User: The target is a bacterial Pirin N-terminal domain-containing protein: MNSLSARLPDNTRRISHSTRGHGHGPIVRLMSPSDFGRLLKPFVFLDLFETDLRLFGSMPLHPHSGIATITVITEGNLRFDDPDSGTGLIGYGGVEWMRAGAGVWHGKELSAGTSSRVQGFQLWIALPAALELAPVDSQYLEADAMPHAGPARVILGEYQDVRSPVRAPSGITYLLVTLAAGQRWEYQPPAGHEVLWLSVSRGTLRSPEPILEGELVAFEPGNGALTLEAGDQGDAVFVLGSAVPHPHELKMGSYSVHTSMQALNTGEANIQRLGERLRAQSSPESGTRSTPIYK

The starting design is an 83-residue minibinder: DEEEKLEDLAFLIIAYSPIRLDDEDVEELRKIFLKNYKRLDTEEGEKEMRKKLRKFFRKKYGDSNEAYRSATNLFNIVYFYVN

Co-folded model of the target and the binder:
Amino acid sequence: MNSLSARLPDNTRRISHSTRGHGHGPIVRLMSPSDFGRLLKPFVFLDLFETDLRLFGSMPLHPHSGIATITVITEGNLRFDDPDSGTGLIGYGGVEWMRAGAGVWHGKELSAGTSSRVQGFQLWIALPAALELAPVDSQYLEADAMPHAGPARVILGEYQDVRSPVRAPSGITYLLVTLAAGQRWEYQPPAGHEVLWLSVSRGTLRSPEPILEGELVAFEPGNGALTLEAGDQGDAVFVLGSAVPHPHELKMGSYSVHTSMQALNTGEANIQRLGERLRAQSSPESGTRSTPIYK
Amino acid sequence: DEEEKLEDLAFLIIAYSPIRLDDEDVEELRKIFLKNYKRLDTEEGEKEMRKKLRKFFRKKYGDSNEAYRSATNLFNIVYFYVN
């Protein structure tokens, strides 16, 4: 009898789509707004990154509107220096939240931490219409400020009566999970969370099909529970997202995702104007290079 | 170090190219930047780079506000890296 004869419950939600993404040096793009992001709205973008920390020391200011970005770390750590959140480190269980809203240039608030390298996920969510042109809002929290329920750190939303302190739109749950070798875990999505996906940074899972390291899988729409089991060879580390489906057909710009062409034009015009003002003010000596967030 | 700077620039183009471009387009942009990178410390080099980016985005998006904004923003991202 091999160990694979053990099976998960018949009512386990089924995988509908999977991908290994597309690699670009230190990043693997697992979804973008033009592919899986259409399927998994409001989740529209996911990169798995793994790199020596020198690259974070050289990252430039860059623009967004209409989205929020969320960074979680699965190995190593990053330093943050945020005007509103202060300074600290984000490692496993910590979070960066940046609501771009009406437009922002940012990137300097994150830099090398204390580890020699880092692995993590950058997620984008499309904001609801009421927030897509709202002011910038940044929230950086270290792991000890972030709650957990069993193996899951609650990054956004709520799970088993544990609520993330991150102020994010309703109808979204985002978890960072570690299961020990052979551990079985059940996720019951909140009511209305017909969007469900996960991506594995380390180890393997079954549900009941294998889900391998480096994969993103999407599950069939519905509200059924998801039962996962980690492989026998070591821990499985993954992120999991579920949400109420986003009601709008999204409009993409170069650095923006919005719910209408009008909002898109506004956001794209704002970030272009901000970028030109920032460039006009910048010089090596002026200190605009030290500005972590420009709005 | 020049080799390290070229690696960083290549990564930056991959990471921060407009999200509507496919991989072939991003590779073309990478080549444009890598060929012209050394001249971005001069006014002439900046003008030439802006001209090439505007030409690229006009070809992809047509003569539109989106083309102009994409060219301007990508130039500014690289400018903030170099300077």

How does it sit?

Expert: Binder helix 1 lies along target Pro26, Ile27 and Pro60, the following loop meets target Ser254 and Tyr255, and helix 4 covers target Trp105 and the helix bearing Gln272 and Arg279. All structures and outcomes here are computed, not measured. Mutated residues are the binder's, and the partners they touch are the target's.

User: Loop residue Arg20 touches Met252 and Gly253, and terminal Asn83 makes a backbone hydrogen bond to Arg289. Does p.Arg20Lys with p.Asn83Pro give better affinity?

Expert: No, far poorer predicted affinity. The candidate cannot be placed reliably, so contacts offer no explanation.

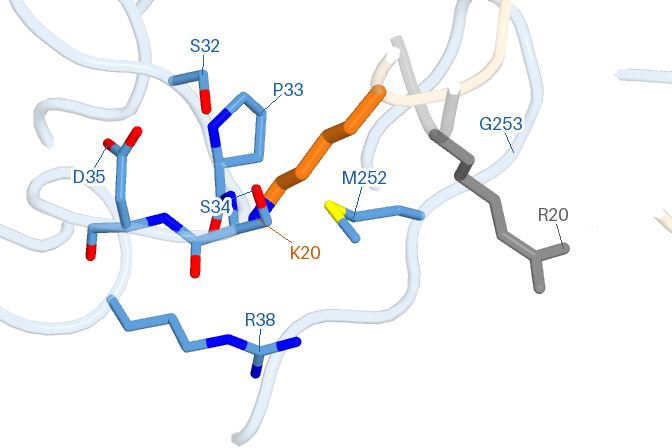
p.Arg20Lys overlaid on the starting pose near Asp35, Met252 and Gly253, with the old side chain gray, the new orange and target residues blue. Here and below, any dashes link polar atoms that lie close in one sampled model; the description keeps to bonds found in a majority of the models.

User: Arg69, in helix 4, rests against Glu268, Ala269 and Gln272. Could p.Arg69Asn weaken the interaction?

Expert: Unlikely; predicted binding stays similar. Asparagine keeps only Gln272, suggesting the other contacts add little here.

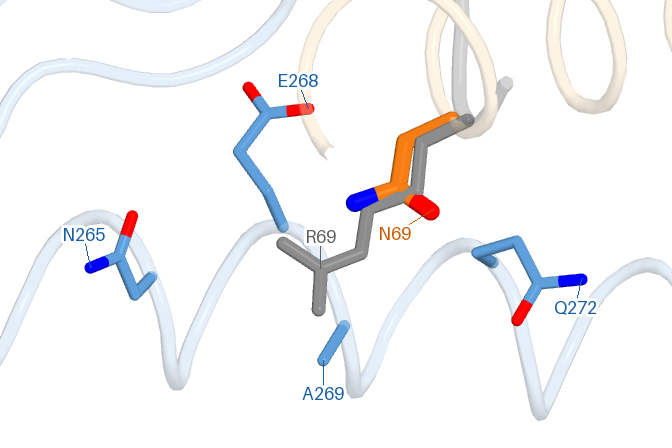
p.Arg69Asn near Glu268, Ala269 and Gln272.

User: Glu4 forms a salt bridge with Arg54, Phe11 touches Pro26 and Ile27, and Ile77 meets His62, Pro63, Trp105 and Tyr255. Do p.Glu4Asp, p.Phe11Trp and p.Ile77Trp make the binder stickier?

Expert: No, less sticky in the prediction. Asp4 loses the bridge, Trp11 moves to His24 and Gly25, and Trp77 adds bulk without new partners. Any could be responsible.

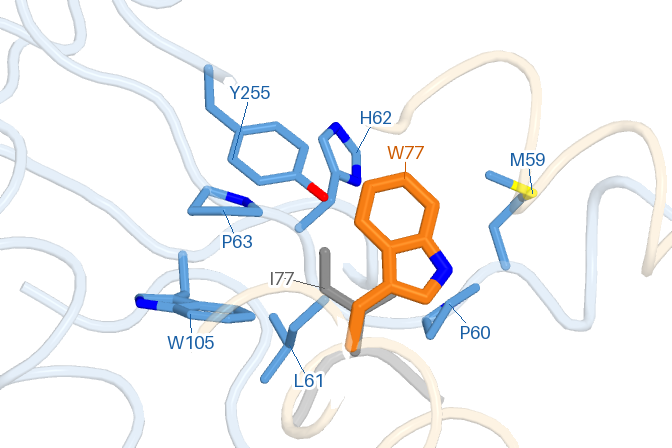
p.Ile77Trp among His62, Pro63, Trp105 and Tyr255.

User: Pro18 lies against Ser254 and Tyr255, Asp23 grazes His24, and Asn76 touches Trp105 and hydrogen-bonds to Glu276 and Arg279. Rate p.Pro18Glu, p.Asp23Glu and p.Asn76Gln together.

Expert: Very harmful, most likely. Glu18 reaches Pro33 and Trp124, Glu23 has no stable partner, and Gln76 loses Arg279. The binder shifts, perhaps to accommodate the longer side chains.

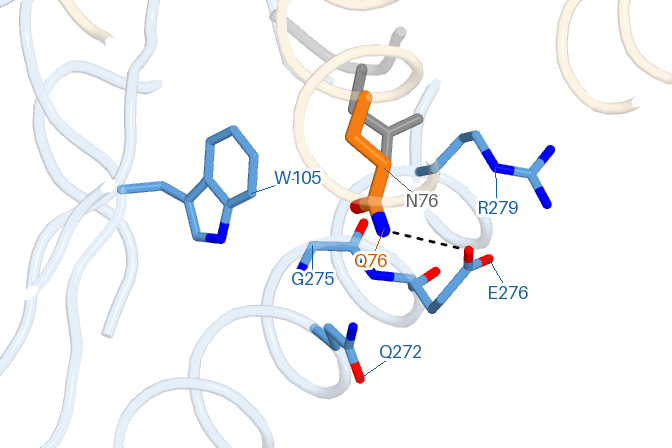
p.Asn76Gln near Trp105, Glu276 and Arg279.

User: Asp8 brushes Arg54 and Leu55, and Pro18 still adjoins Ser254 and Tyr255. Classify p.Asp8Val with p.Pro18Gly: enhancing, neutral or detrimental?

Expert: Enhancing, by prediction, and this becomes the running best. Val8 meets Phe56, while Gly18 makes little contact and neighboring Ile19 gains Phe45. A nonpolar valine and a more flexible loop may both help.

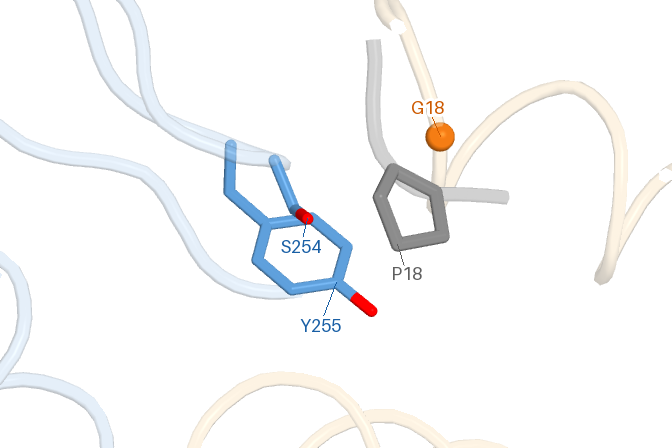
p.Pro18Gly beside Ser254 and Tyr255.

User: Phe11 now touches Pro26, Tyr16 skims Tyr255, and Asn83 skims Gly287 and Thr288. Rank p.Phe11Tyr, p.Tyr16Ala and p.Asn83Gln together against the running best.

Expert: The variant is predicted stronger, and all three carry forward. Tyr11 spans His24, Gly25 and Pro26, Ala16 meets His62, and Gln83 stays peripheral. The backbone at binder positions 15 and 17 gains hydrogen bonds to target Arg29. Less bulk at 16 may let the helix settle, though no mutation is isolated.

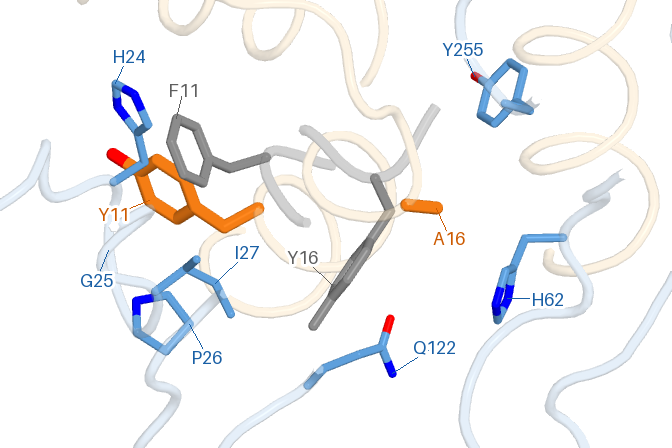
p.Phe11Tyr and p.Tyr16Ala near His24, Pro26 and His62.

User: Phe57, in helix 3, only grazes Ser254. Does p.Phe57Thr give better affinity?

Expert: No, poorer predicted affinity. Thr57 has no lasting target contact, and binder Ile13 loses Pro60. The ring may chiefly support the binder's own fold.

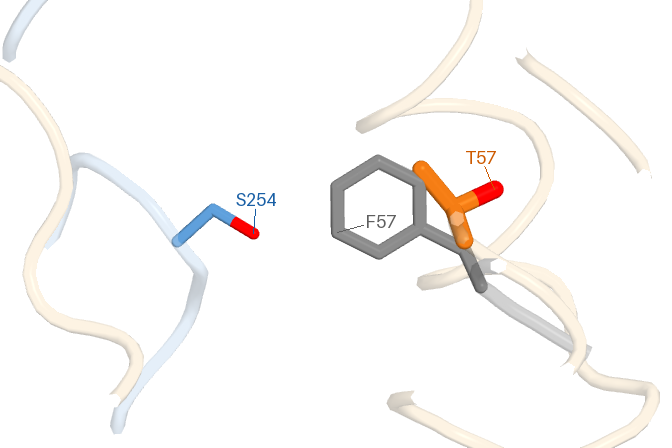
p.Phe57Thr near Ser254.

User: Arg69 now hydrogen-bonds to Asn265 and touches Glu268 and Gln272. Phe80, in helix 4, nestles among Leu61, Trp105, Gly275, Leu278 and Arg279. Could p.Arg69Asn with p.Phe80Leu weaken the interaction?

Expert: Yes, it likely weakens it. Asn69 makes only glancing contact, and Leu80 keeps just Trp105 and Leu278. Leucine may underfill the site, but either change could contribute.

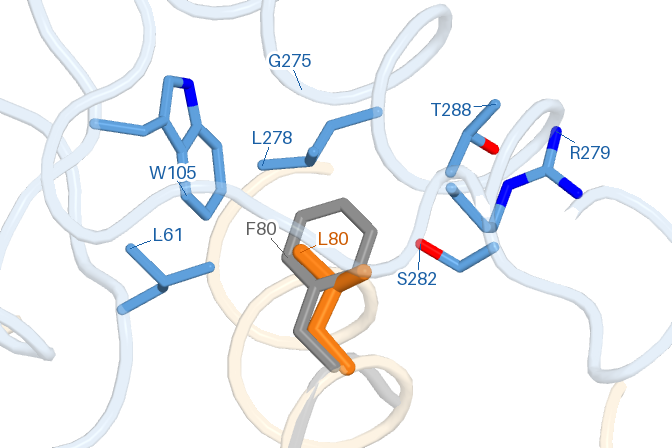
p.Phe80Leu among Leu61, Trp105, Leu278 and Arg279.

User: Leu12, in helix 1, touches Phe56. Does p.Leu12Phe make the binder stickier?

Expert: Yes, stickier as modelled, giving a new running best. Phe12 reaches Pro26, Ile27, Phe49, Thr51, Phe56 and Met59. The larger ring probably fills a mostly hydrophobic pocket that leucine only borders.

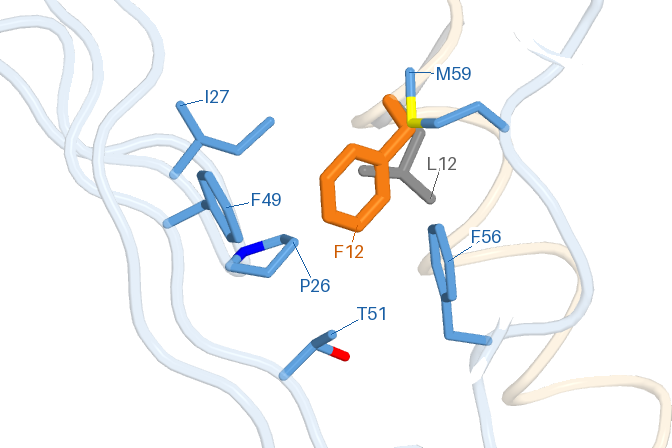
p.Leu12Phe among Pro26, Ile27, Phe49, Phe56 and Met59.

User: Phe57 still skims Ser254, and Arg69 engages Asn265, Glu268 and Gln272. Rate p.Phe57Tyr with p.Arg69Asn.

Expert: Very harmful, most likely. Tyr57 finds no steady partner, Asn69 scarcely reaches Gln272, and binder Ser17 loses hydrogen bonds to Arg29 and Ser254. The added hydroxyl might disturb the fold, though its effect is not isolated.

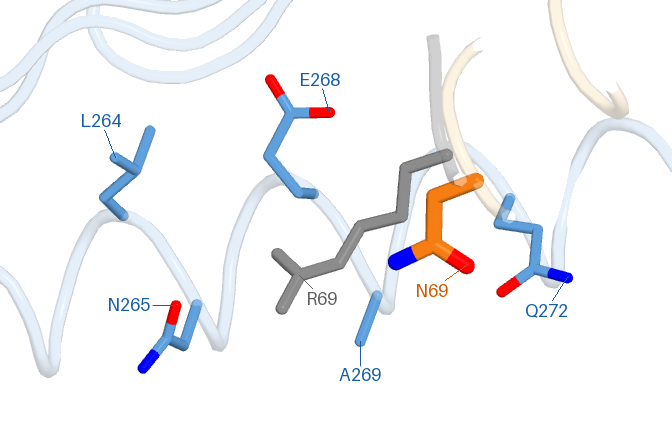
p.Arg69Asn near Asn265, Glu268 and Gln272.

User: Alongside Arg69, Ser70 hydrogen-bonds to Ser254, and Asn73 touches Pro63 and Tyr255 and bonds to Gln272. Classify p.Arg69Lys, p.Ser70Pro and p.Asn73Ala together.

Expert: Detrimental, by prediction. Lys69 forms a salt bridge with Glu268, but all three positions lose their hydrogen bonds, and Ala73 keeps only Tyr255. Proline may also strain helix 4.

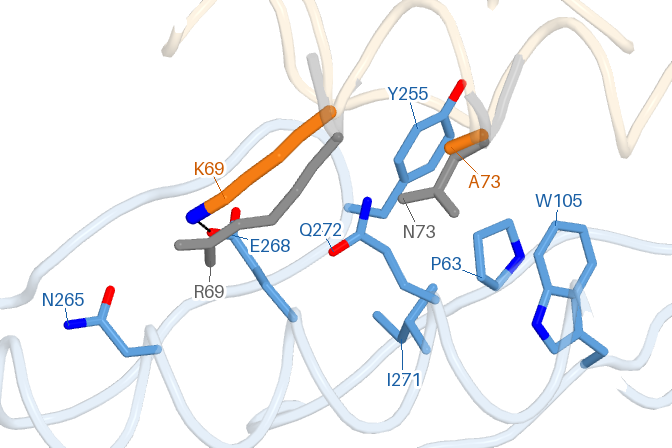
p.Asn73Ala and p.Arg69Lys near Tyr255, Glu268 and Gln272.

User: Arg69 and Phe80 retain their partners, including Asn265 and Trp105 respectively. With Phe12 present, rank p.Arg69Asn plus p.Phe80Leu against the running best.

Expert: They look equivalent in predicted binding, so the running best stays. Leu80 again keeps only Trp105 and Leu278, but Asn69 now hydrogen-bonds to Glu268 and Gln272, which may compensate. The pair's cost seems to depend on its background.

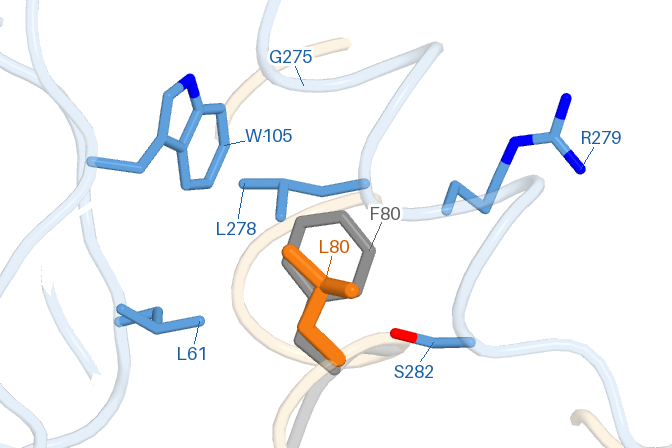
p.Phe80Leu near Trp105, Leu278 and Arg279.

User: Ile13, in helix 1, rests on Pro60. Does p.Ile13Gln give better affinity?

Expert: No, poorer predicted affinity. Gln13 trades Pro60 for a hydrogen bond to Tyr255, while binder Phe12 slips off Pro26 and Ile27. The new bond apparently cannot repay the lost nonpolar contact.

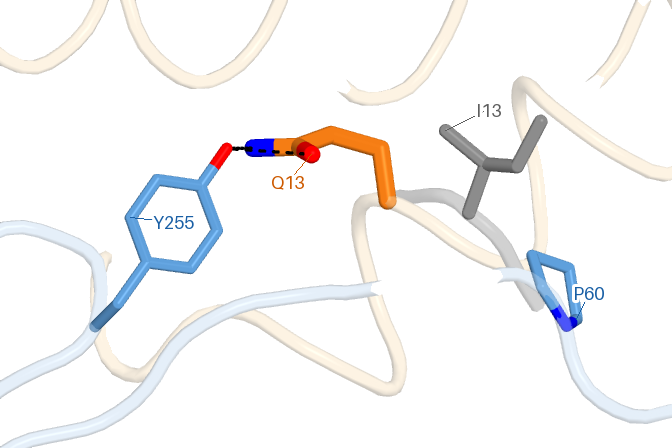
p.Ile13Gln near Pro60 and Tyr255.

User: Phe12 fills the pocket by Phe49 and Phe56, and Phe80 the site by Leu61 and Trp105. Could p.Phe12Tyr with p.Phe80Tyr weaken the interaction?

Expert: Yes, it likely weakens it. Tyr12 keeps the same partners, whereas Tyr80 retains only Leu278. Either hydroxyl could be costly in such nonpolar surroundings.

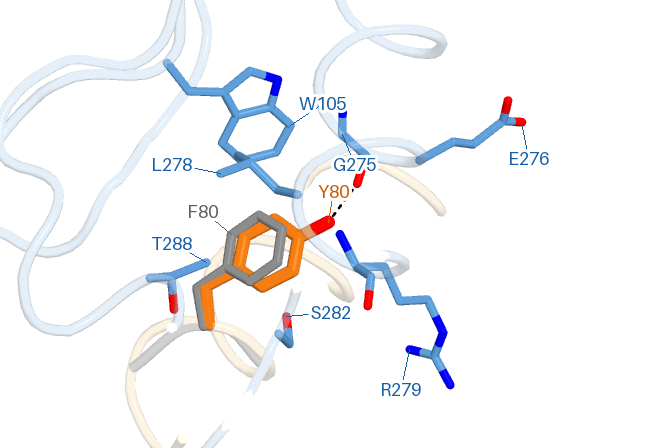
p.Phe80Tyr near Trp105, Leu278 and Arg279.

User: Ser17 hydrogen-bonds to Arg29 and Ser254, Arg20 forms a salt bridge with Asp35, and Tyr79 leans on Arg279. Do p.Ser17Phe, p.Arg20Pro and p.Tyr79Phe make the binder stickier?

Expert: No, far less sticky as modelled. Phe17 touches only Tyr255, Pro20 merely brushes Ser34, and Phe79 keeps Arg279. Losing the loop's polar anchors is a plausible cause.

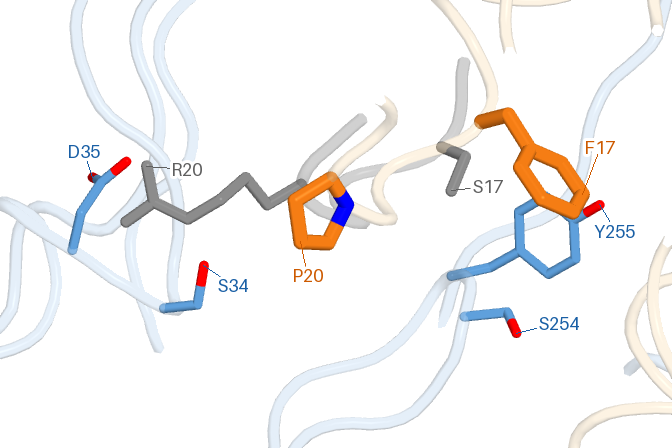
p.Ser17Phe and p.Arg20Pro near Asp35, Ser254 and Tyr255.

User: Lys5 touches Leu55, Tyr11 covers His24 through Pro26, and Ile13 meets Pro60. Rate p.Lys5Arg, p.Tyr11Asp and p.Ile13Val together.

Expert: Harmful, most likely. Arg5 and Val13 keep their partners, but Asp11 retains only Pro26. A small charged group may cover that patch poorly, though the others could contribute.

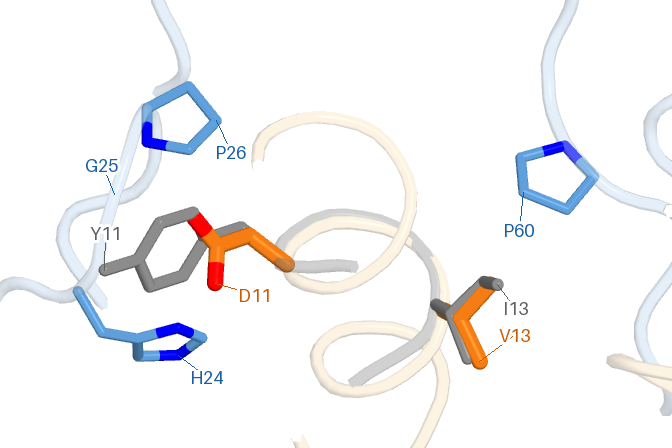
p.Tyr11Asp and p.Ile13Val near His24, Pro26 and Pro60.

User: Glu4 now just grazes Leu55, as Phe57 does Ser254. Classify p.Glu4Asp with p.Phe57Val.

Expert: Strongly detrimental, by prediction. Neither new residue holds a target contact, and binder Glu66 and Asn73 lose hydrogen bonds to Ser254 and Gln272. The effect may be indirect, again through the fold.

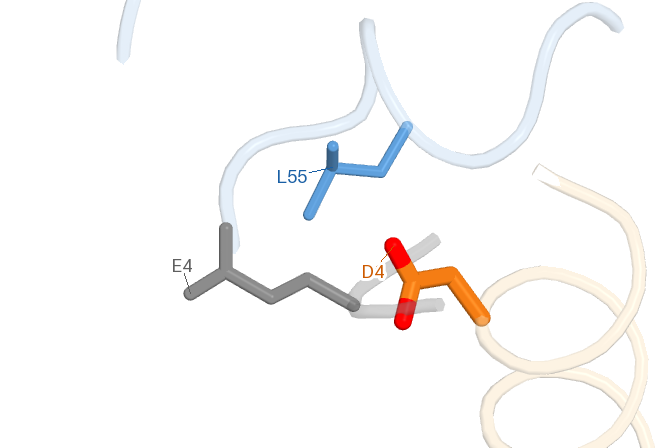
p.Glu4Asp near Leu55.

User: Which design is best overall?

Expert: The one carrying p.Asp8Val, p.Phe11Tyr, p.Leu12Phe, p.Tyr16Ala, p.Pro18Gly and p.Asn83Gln, predicted to bind far better than the start, with a confidently modelled interface: DEEEKLEVLAYFIIAASGIRLDDEDVEELRKIFLKNYKRLDTEEGEKEMRKKLRKFFRKKYGDSNEAYRSATNLFNIVYFYVQ

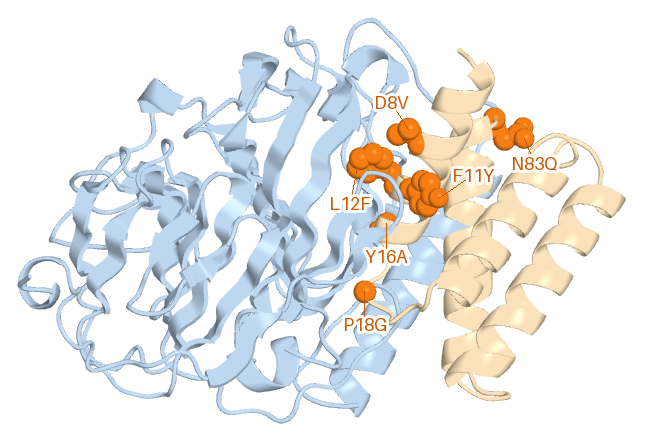
The final complex, with the target pale blue, the binder pale orange and changed side chains as orange spheres.

User: What does this target want from a binder?

Expert: The predictions favor nonpolar contact along helix 1, most clearly Phe12 in the target's Phe49 and Phe56 pocket and Ile13 against target Pro60. Val8, aromatic Tyr11 and small Ala16 and Gly18 are favored too, though only in combinations.

They favor keeping polar anchors: Ser17 for target Arg29 and Ser254, Arg20 for target Asp35, and Ser70 and Asn73 for target Ser254 and Gln272. Ile77 and Phe80 supply nonpolar cover around target Trp105, although Leu80 is tolerated in one background and position 69 can accept asparagine.

They disfavor glutamine at 13 and replacing Phe57, despite its minimal target contact. Less certainly, since these come in combinations, they disfavor tyrosine at 12 or 80, bulk at 17, aspartate at 11 and proline at 20 or 70.